The starting design is an antibody Fv that sits against a bacterial DUF4878 domain-containing protein, mainly through its H2, H3, L1 and L3 loops. All structures and binding effects described here are inferred by computation, not observed.

Target: MKNTKYLSVLLAALFLFAACGKSGDSSLSDPKGSIAYQFELLKAGDVDKLKACFTERLRERITKDLVDKAKEKAGQYTIDDLFASSESGEYEGKKTTKVKMKNGRTLTTLVETDGKWLADTIWFN

Starting design: VH: QVQLQQSGAELARPGASVKLSCKASGYTFTSYAMNWVKQRTGQGLEWIGEINTSTGDTYYNEKFKGKATLTADKSSSTAYMQLSSLTSEDSAVYFCTRDTEPEPRSFQNSLYWGQGTLVTVSA VL: QAVVTQESALTTSPGETVTLTCRSSTGAVTAIESLNWVQEKPDHLFTGLIGGASNRMPGVPARFSGSLIGDKAALTITGAQTEDEAIYFCALALIIGLVFGGGTKLTVL

A model of the two together, with the target as the first chain:
């Protein structure tokens, strides 16, 4: 039973990443891949890998307690709720992508840093 | 200037329904979700739900499922909330609110408010 | 589900600095960006003050500022004025929905 649930989550994650041709940390090179990877890590409760998806100023704020509580609520939404569209921009000389949710709100702003799209707001609070 | 003009006060009997309106101006209506909030007299605020004004998709606080129905009319830039099967517990002021465009490093919230619509339910 | 807690009441005087706080039951507020501040004046007149970390809404006086203090979001009024007497709500923006604090009644004597 336990392995079946992890396998189902893994297969869904692999399917998404295979469709984009990316897995793991390489998913950060694409805005949608970055959000999908963050969502899978949140559902898995993987604090250390999740921190690496965020800009450095935020990493100390992403605690185990925060992630565990957000993980409990992650089943309330789907990847399509989190990423419906995006808007390109610039902030302080860096490329940005505002991630628009299905409900019309902005989930987070991603900032490109060395080829990776990192979240610059903690969206799973 | 962003403005949210709400419909006038409603006096209703238990068991009835009322439909409140929120007319938006000063921005592109379909670019932002509309939220609805309840405030009982002298009390705090409760989020009722939100509507994607472009697609019509709705999301409700579980407490208000079956009580509130959110719709939007793109052609008139107007959001609506219908309250059904009214009871005295529904007597409150109801607000529509719109999110801001987020600044970098910030998260959207409802910072533009309508003037409120008083609903009074009396036997 | 998340609960947002605020002081129920605070009293200050004109010219004083006062700080209102807001805490989420999900632990420390790790991103002030999720908390926003609104002001309620009589009767049911709501004005958005601060979005995200410190972004004042147009027309909001510079004496209002938002910050993070420890595990709480803070609204600081530097040099309070008599017209600042109001109820101040913080709101936690979730992925879907909003959670409001109970509001802080600020009295300016």
């Amino acid at each position: 039973m336990k392995n079946t649930k992890y396998l189902s989550v893994l297969l869904a994650a692999l399917f998404l990443f295979a469709a984009c041709g990316k897995s793991g940390d390489s998913s950060l090179s694409d805005p949608k891949g970055s959000i999908a990877y963050q969502f899978e890590l949140l559902k898995a409760g993987d604090v250390d890998k999740l921190k690496a998806c965020f800009t450095e100023r935020l990493r100390e704020r992403i605690t185990k307690d925060l992630v565990d509580k957000a993980k409990e609520k992650a089943g309330q939404y789907t990847i399509d709720d989190l990423f419906a569209s995006s808007e390109s921009g610039e902030y302080e000389g860096k490329k940005t992508t505002k991630v628009k949710m299905k409900n019309g709100r902005t989930l987070t702003t991603l900032v490109e840093t060395d080829g990776k799209w990192l979240a610059d707001t903690i969206w799973f609070n | 200037q962003v403005q949210l003009q709400q419909s006038g006060a409603e006096l209703a009997r238990p068991g009835a329904s009322v439909k409140l309106s929120c007319k938006a101006s000063g921005y592109t209506f379909t670019s932002y979700a509309m939220n609805w909030v309840k405030q009982r007299t002298g009390q705090g605020l409760e989020w009722i739900g939100e509507i994607n004004t472009s697609t019509g998709d709705t999301y409700y606080n579980e407490k208000f499922k079956g009580k509130a129905t959110l719709t939007a009319d793109k052609s008139s830039s107007t959001a609506y909330m219908q309250l059904s099967s009214l009871t005295s517990e529904d007597s409150a002021v109801y607000f529509c609110t719109r999110d801001t465009e987020p600044e970098p490093r910030s998260f959207q919230n409802s910072l533009y408010w309508g003037q409120g619509t008083l609903v009074t339910v009396s036997a | 589900q998340a609960v947002v807690t605020q002081e129920s009441a605070l009293t200050t005087s004109p010219g004083e600095t006062v700080t209102l706080t807001c805490r989420s039951s999900t632990g420390a507020v790790t991103a002030i960006e999720s908390l926003n501040w609104v002001q309620e004046k009589p009767d049911h007149l709501f004005t958005g003050l601060i979005g995200g970390a410190s972004n004042r809404m147009p027309g909001v006086p510079a004496r209002f500022s938002g910050s993070l203090i420890g595990d709480k979001a803070a609204l600081t009024i530097t040099g309070a004025q008599t017209e600042d007497e109001a109820i101040y709500f913080c709101a936690l923006a979730l992925i879907i929905g909003l959670v409001f604090g109970g509001g802080t009644k600020l009295t300016v004597l």

Numbering is sequential along each chain. Antibody residues are marked heavy or light, and all others belong to the target.

Heavy E50, N52 and Y59 meet the target loop around N103, while heavy E50 and D99 form salt bridges with target R105. Heavy E101 pairs with K98, heavy R105 with D120, and light E33 with R57. Light I95 rests on a hydrophobic patch formed by Y77, L82 and W123. Each mutant is built on and compared with the incumbent, the best design so far.

Light I32S is predicted to bind better and becomes the incumbent. This L1 isoleucine has no steady contact, whereas serine grazes I122, and light I95 gains packing against M101. A small polar residue may suit the site better than an unused hydrophobic one.

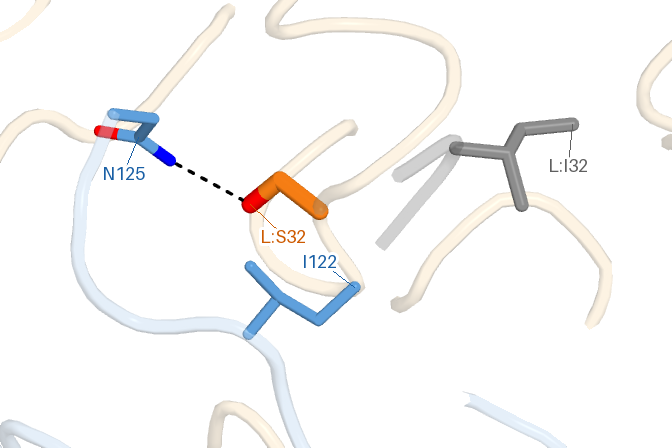
Overlay of light I32S near I122 and N125, with the old side chain gray, the new one orange and target residues blue. Here and below, any dashes link polar atoms that lie close in one sampled model; the text counts only contacts that most of the models share.

Heavy E101K is predicted to bind far worse and is discarded. The H3 glutamate forms a salt bridge with K98, and the mutant cannot be reliably placed on the target. Lysine probably turns that attraction into repulsion.

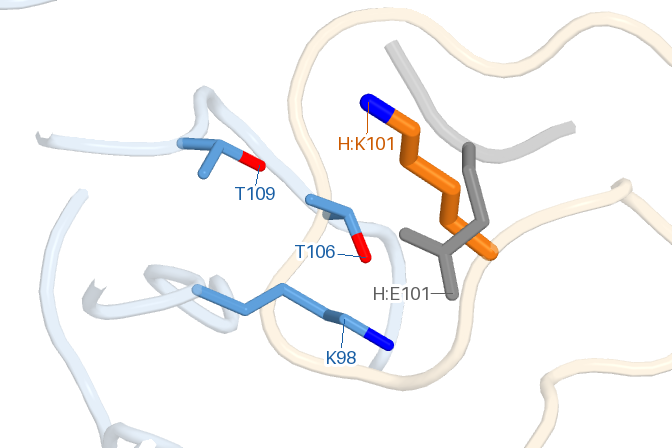
Overlay of heavy E101K near K98, T106 and T109.

For heavy S31D/P104R with light L94P, predicted binding is far worse, and the incumbent stays. Heavy D31 bonds to K100 through its backbone but lies near the like-charged E87. Heavy R104 packs against Y91 and pairs with D120, which proline only brushes. Light P94 keeps the backbone bond to target R105, while light A31 loses its packing on I122. No single change can be blamed.

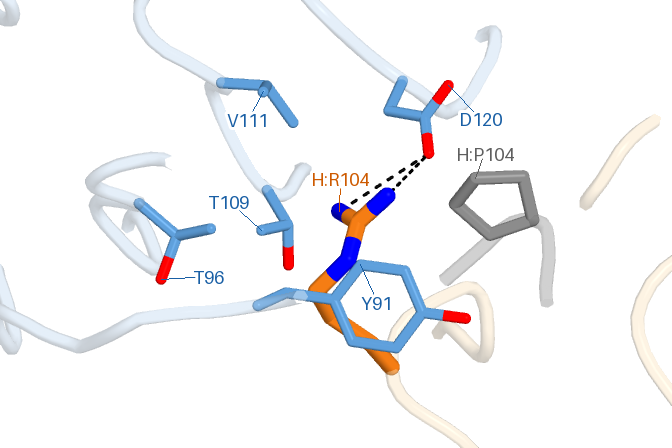
Overlay of heavy P104R near Y91 and D120.

Heavy Y32Q with light T26V/A93L leaves predicted binding about the same and is not kept. Heavy Q32 gains glancing contacts around G104, light V26 loses those around K69, and light L93 still grazes target R105. None of these positions is firmly engaged before or after, which may explain the tolerance.

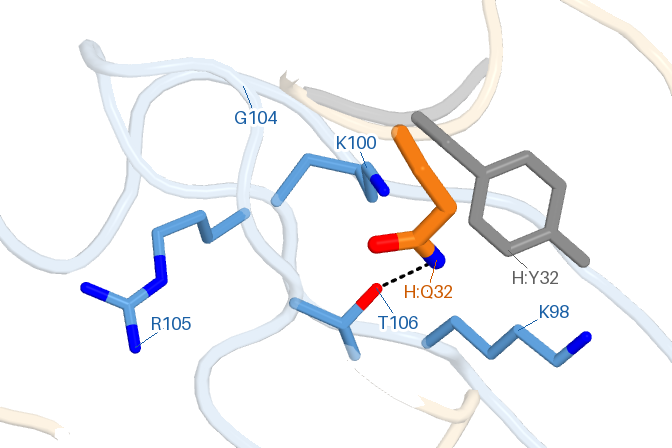
Heavy Y32Q near target K100, G104, R105 and T106.

Heavy S106D with light S34Y/I96M is predicted to bind better, and all three changes join the incumbent. Where light S34 only skims N125, tyrosine hydrogen-bonds to T121 and the L107 backbone and packs against T121 and W123. Heavy D106 and light M96 make only marginal contacts, while heavy E101 gains bonds to K100 and T106. The tyrosine, offering both a ring and a hydroxyl, is a plausible contributor, but its effect is not isolated.

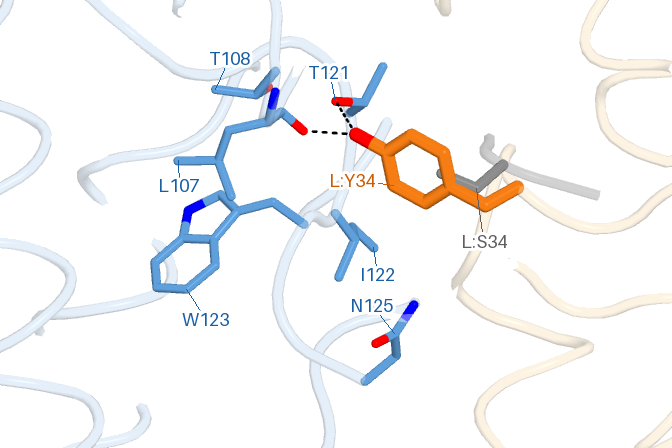
Light S34Y near L107, T121 and W123.

Light A53T is predicted to bind worse and is dropped. Neither residue at this L2 position steadily touches the target. Heavy A33, Y59 and P104 lose some packing, but the contacts do not explain why.

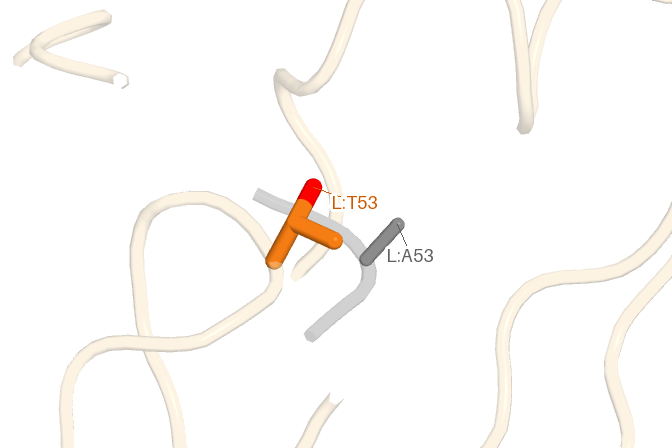
Light A53T, with no target residue close enough to draw.

With light A53T/A93I/I95L, predicted binding is worse, so the incumbent stands. Light I93 lacks the alanine's backbone bond to N125, and light L95 trades L82 for M101. Light T53 remains out of contact, but since it is unfavorable alone, the share of the L3 changes is unclear.

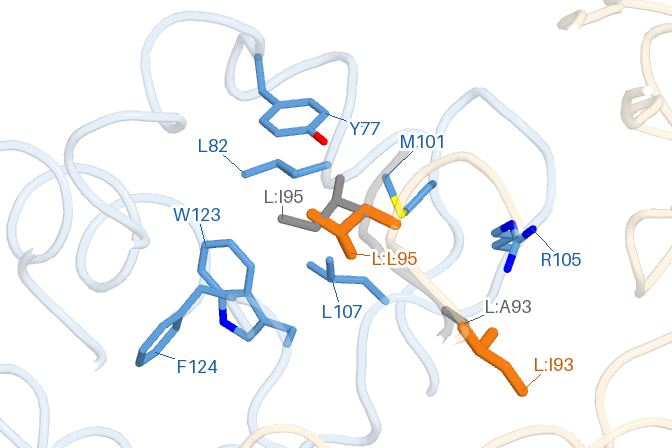
Light A93I/I95L near Y77, L82, M101 and W123.

Light I95L alone is predicted to bind worse, though with some doubt, and is not adopted. Leucine keeps Y77 and the backbone bond to N103 but exchanges L82 and W123 for M101. Isoleucine's branching may fit this patch more closely.

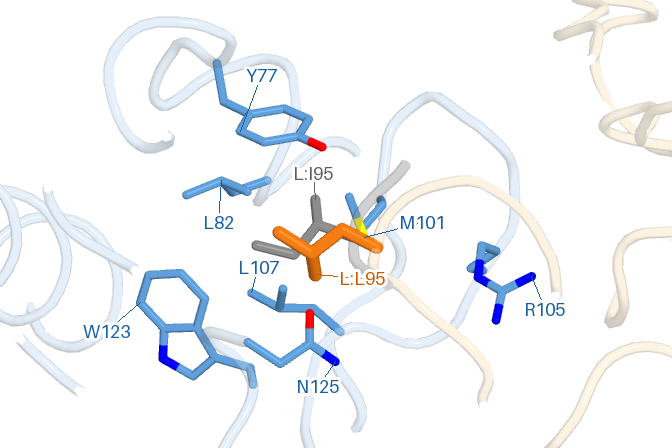
Light I95L near Y77, L82, M101 and W123.

Heavy S31W/D99S with light S32N is predicted to bind far worse and is rejected. No dependable pose emerges. The replaced serines only graze the target, whereas heavy D99 pairs with target R105. Losing that charge is a plausible cause, although the larger side chains may also interfere.

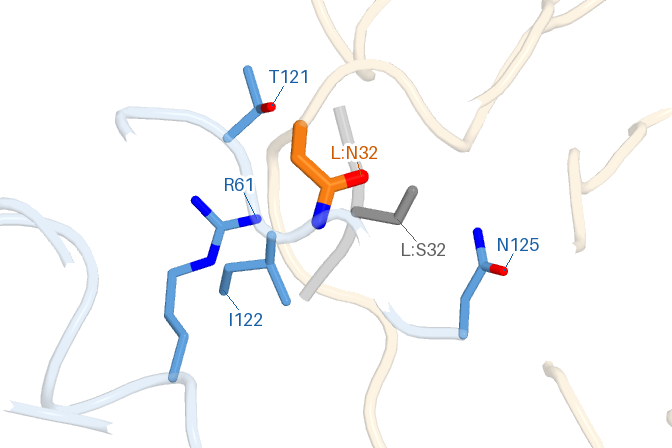
Overlay of light S32N near R61, T121 and I122.

For heavy R105G, the prediction is worse binding, and arginine is retained. This H3 side chain packs against R57 and Y91 and forms salt bridges with E92 and D120, while glycine scarcely reaches Y91 and D120. The arginine's interactions apparently outweigh its closeness to the positive R57.

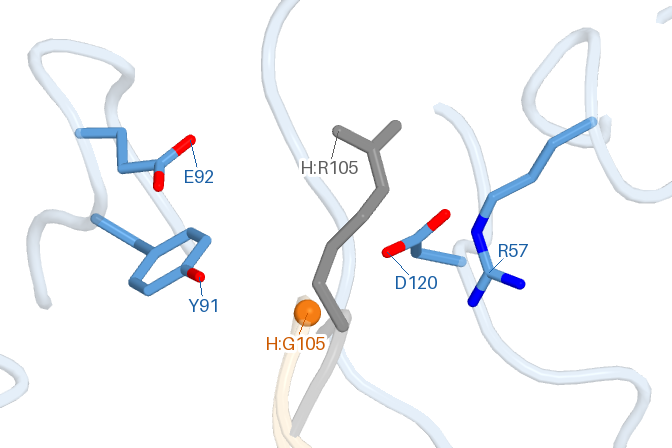
Heavy R105G near R57, Y91, E92 and D120.

Heavy N52W is predicted to bind far worse and is set aside. The H2 asparagine hydrogen-bonds to the K102 backbone and lies against N103 and G104. Tryptophan packs against K102 and N103 without that bond, and heavy A33 and Y59 lose their packing on the same loop. The site seems to need a compact, precisely placed polar group.

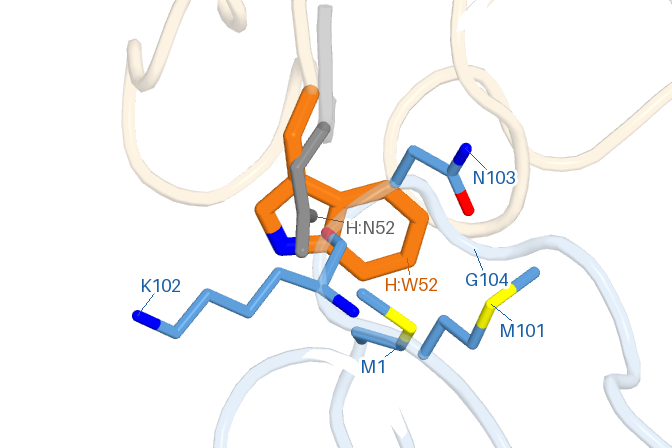
Heavy N52W near K102, N103 and G104.

Light L94P gives worse predicted binding, so leucine stays. Proline preserves the backbone bond to target R105 but gives up packing against N125, and neighboring light A93 loses its bond to N125. Proline's shorter reach and constrained backbone may both disturb L3.

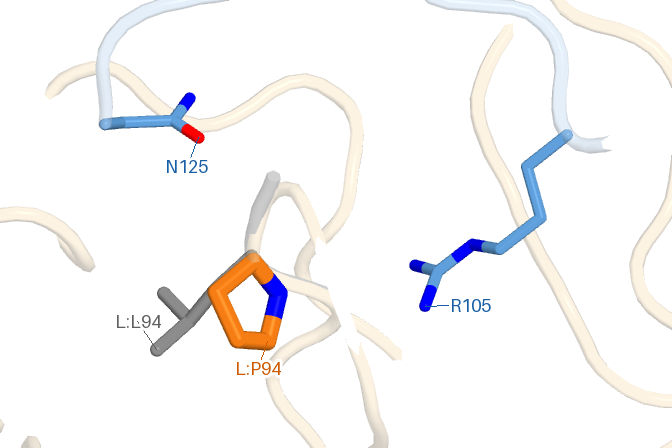
Light L94P near target R105 and N125.

Heavy N52Q/E101D with light Y34F is predicted to bind far worse and is discarded. The mutant has no reliable pose. The heavy changes alter the reach of side chains that bond to K102, K100 and T106, and phenylalanine lacks the hydroxyl for bonding to L107 and T121. Exact polar geometry probably matters, though the effects cannot be separated.

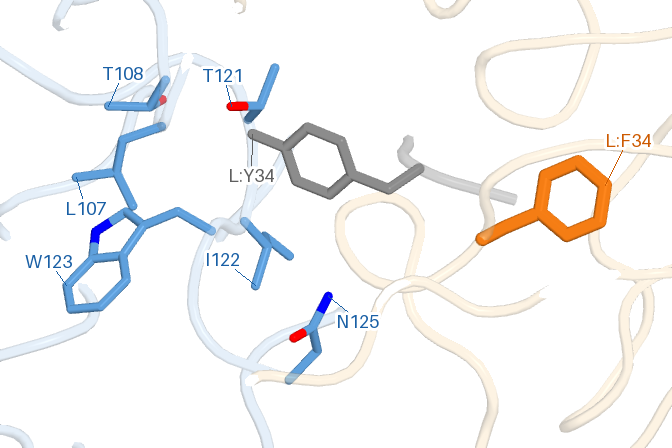
Overlay of light Y34F near L107, T121 and W123.

With light E33Y, the Fv is predicted to bind worse, and the incumbent holds. Glutamate pairs with the helical residues R57 and R61. Tyrosine instead extends its packing from T121 to I122 and W123, while light Y34 loses its hold on T121. The added packing appears not to repay these losses.

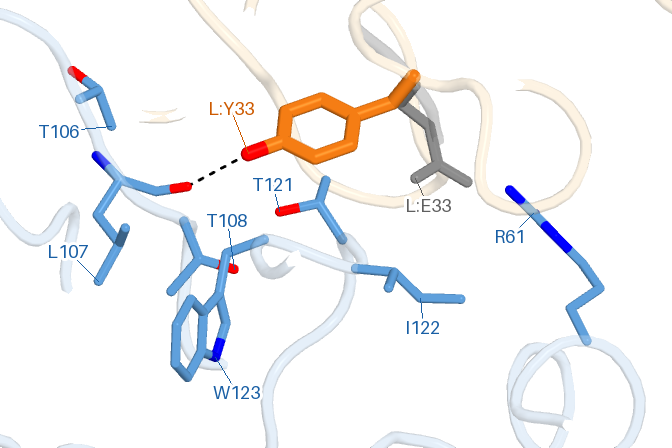
Light E33Y near R61, T121, I122 and W123.

Heavy P104E with light E33D/I95V is predicted to bind far worse and is not kept. Its placement is uncertain, so only the old contacts offer clues. Heavy P104 lies against Y91, T109 and D120, where glutamate could meet repulsion. The shorter light D33 and V95 might fall short of the target's arginines and hydrophobic patch, respectively.

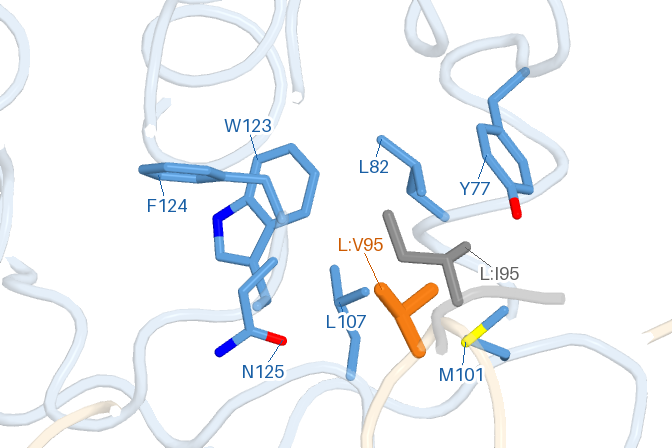
Light I95V near Y77, L82 and W123.

The best design overall carries heavy S106D and light I32S/S34Y/I96M. It is predicted to bind far better than the start, and its interface is modelled with moderate confidence.

Final design: VH: QVQLQQSGAELARPGASVKLSCKASGYTFTSYAMNWVKQRTGQGLEWIGEINTSTGDTYYNEKFKGKATLTADKSSSTAYMQLSSLTSEDSAVYFCTRDTEPEPRDFQNSLYWGQGTLVTVSA VL: QAVVTQESALTTSPGETVTLTCRSSTGAVTASEYLNWVQEKPDHLFTGLIGGASNRMPGVPARFSGSLIGDKAALTITGAQTEDEAIYFCALALIMGLVFGGGTKLTVL

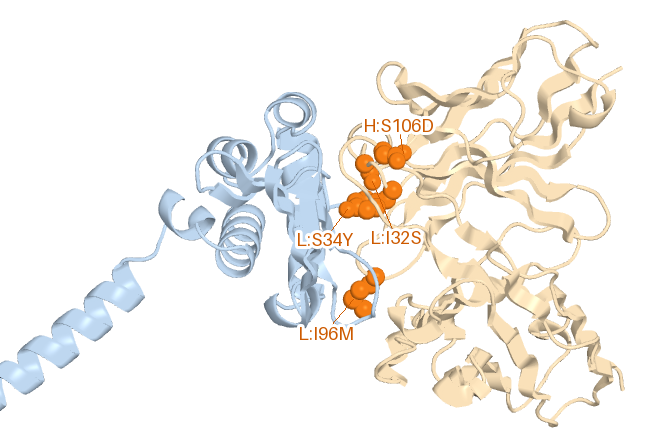
The final complex, with the target pale blue, the binder pale orange and the side chains that differ from the start as orange spheres.

Against this target, the predictions favor matched charges around closely fitted packing. Acidic side chains at heavy E50, D99, E101 and E103 face target R105, K100 and K98, light E33 faces R57 and R61, and heavy R105 supplies a positive charge for E92 and D120. The loop around N103 favors the small amide of heavy N52. Light Y34 provides a hydrogen-bonding aromatic ring beside T121 and W123, light L94 and I95 provide aliphatic packing, and light position 32 does better with serine than isoleucine. The predictions argue against charge reversal at heavy 101, bulk at heavy 52, loss of charge at heavy 105 or light 33, proline at light 94 and threonine at light 53. Even conservative changes are disfavored when combined at closely bonded positions.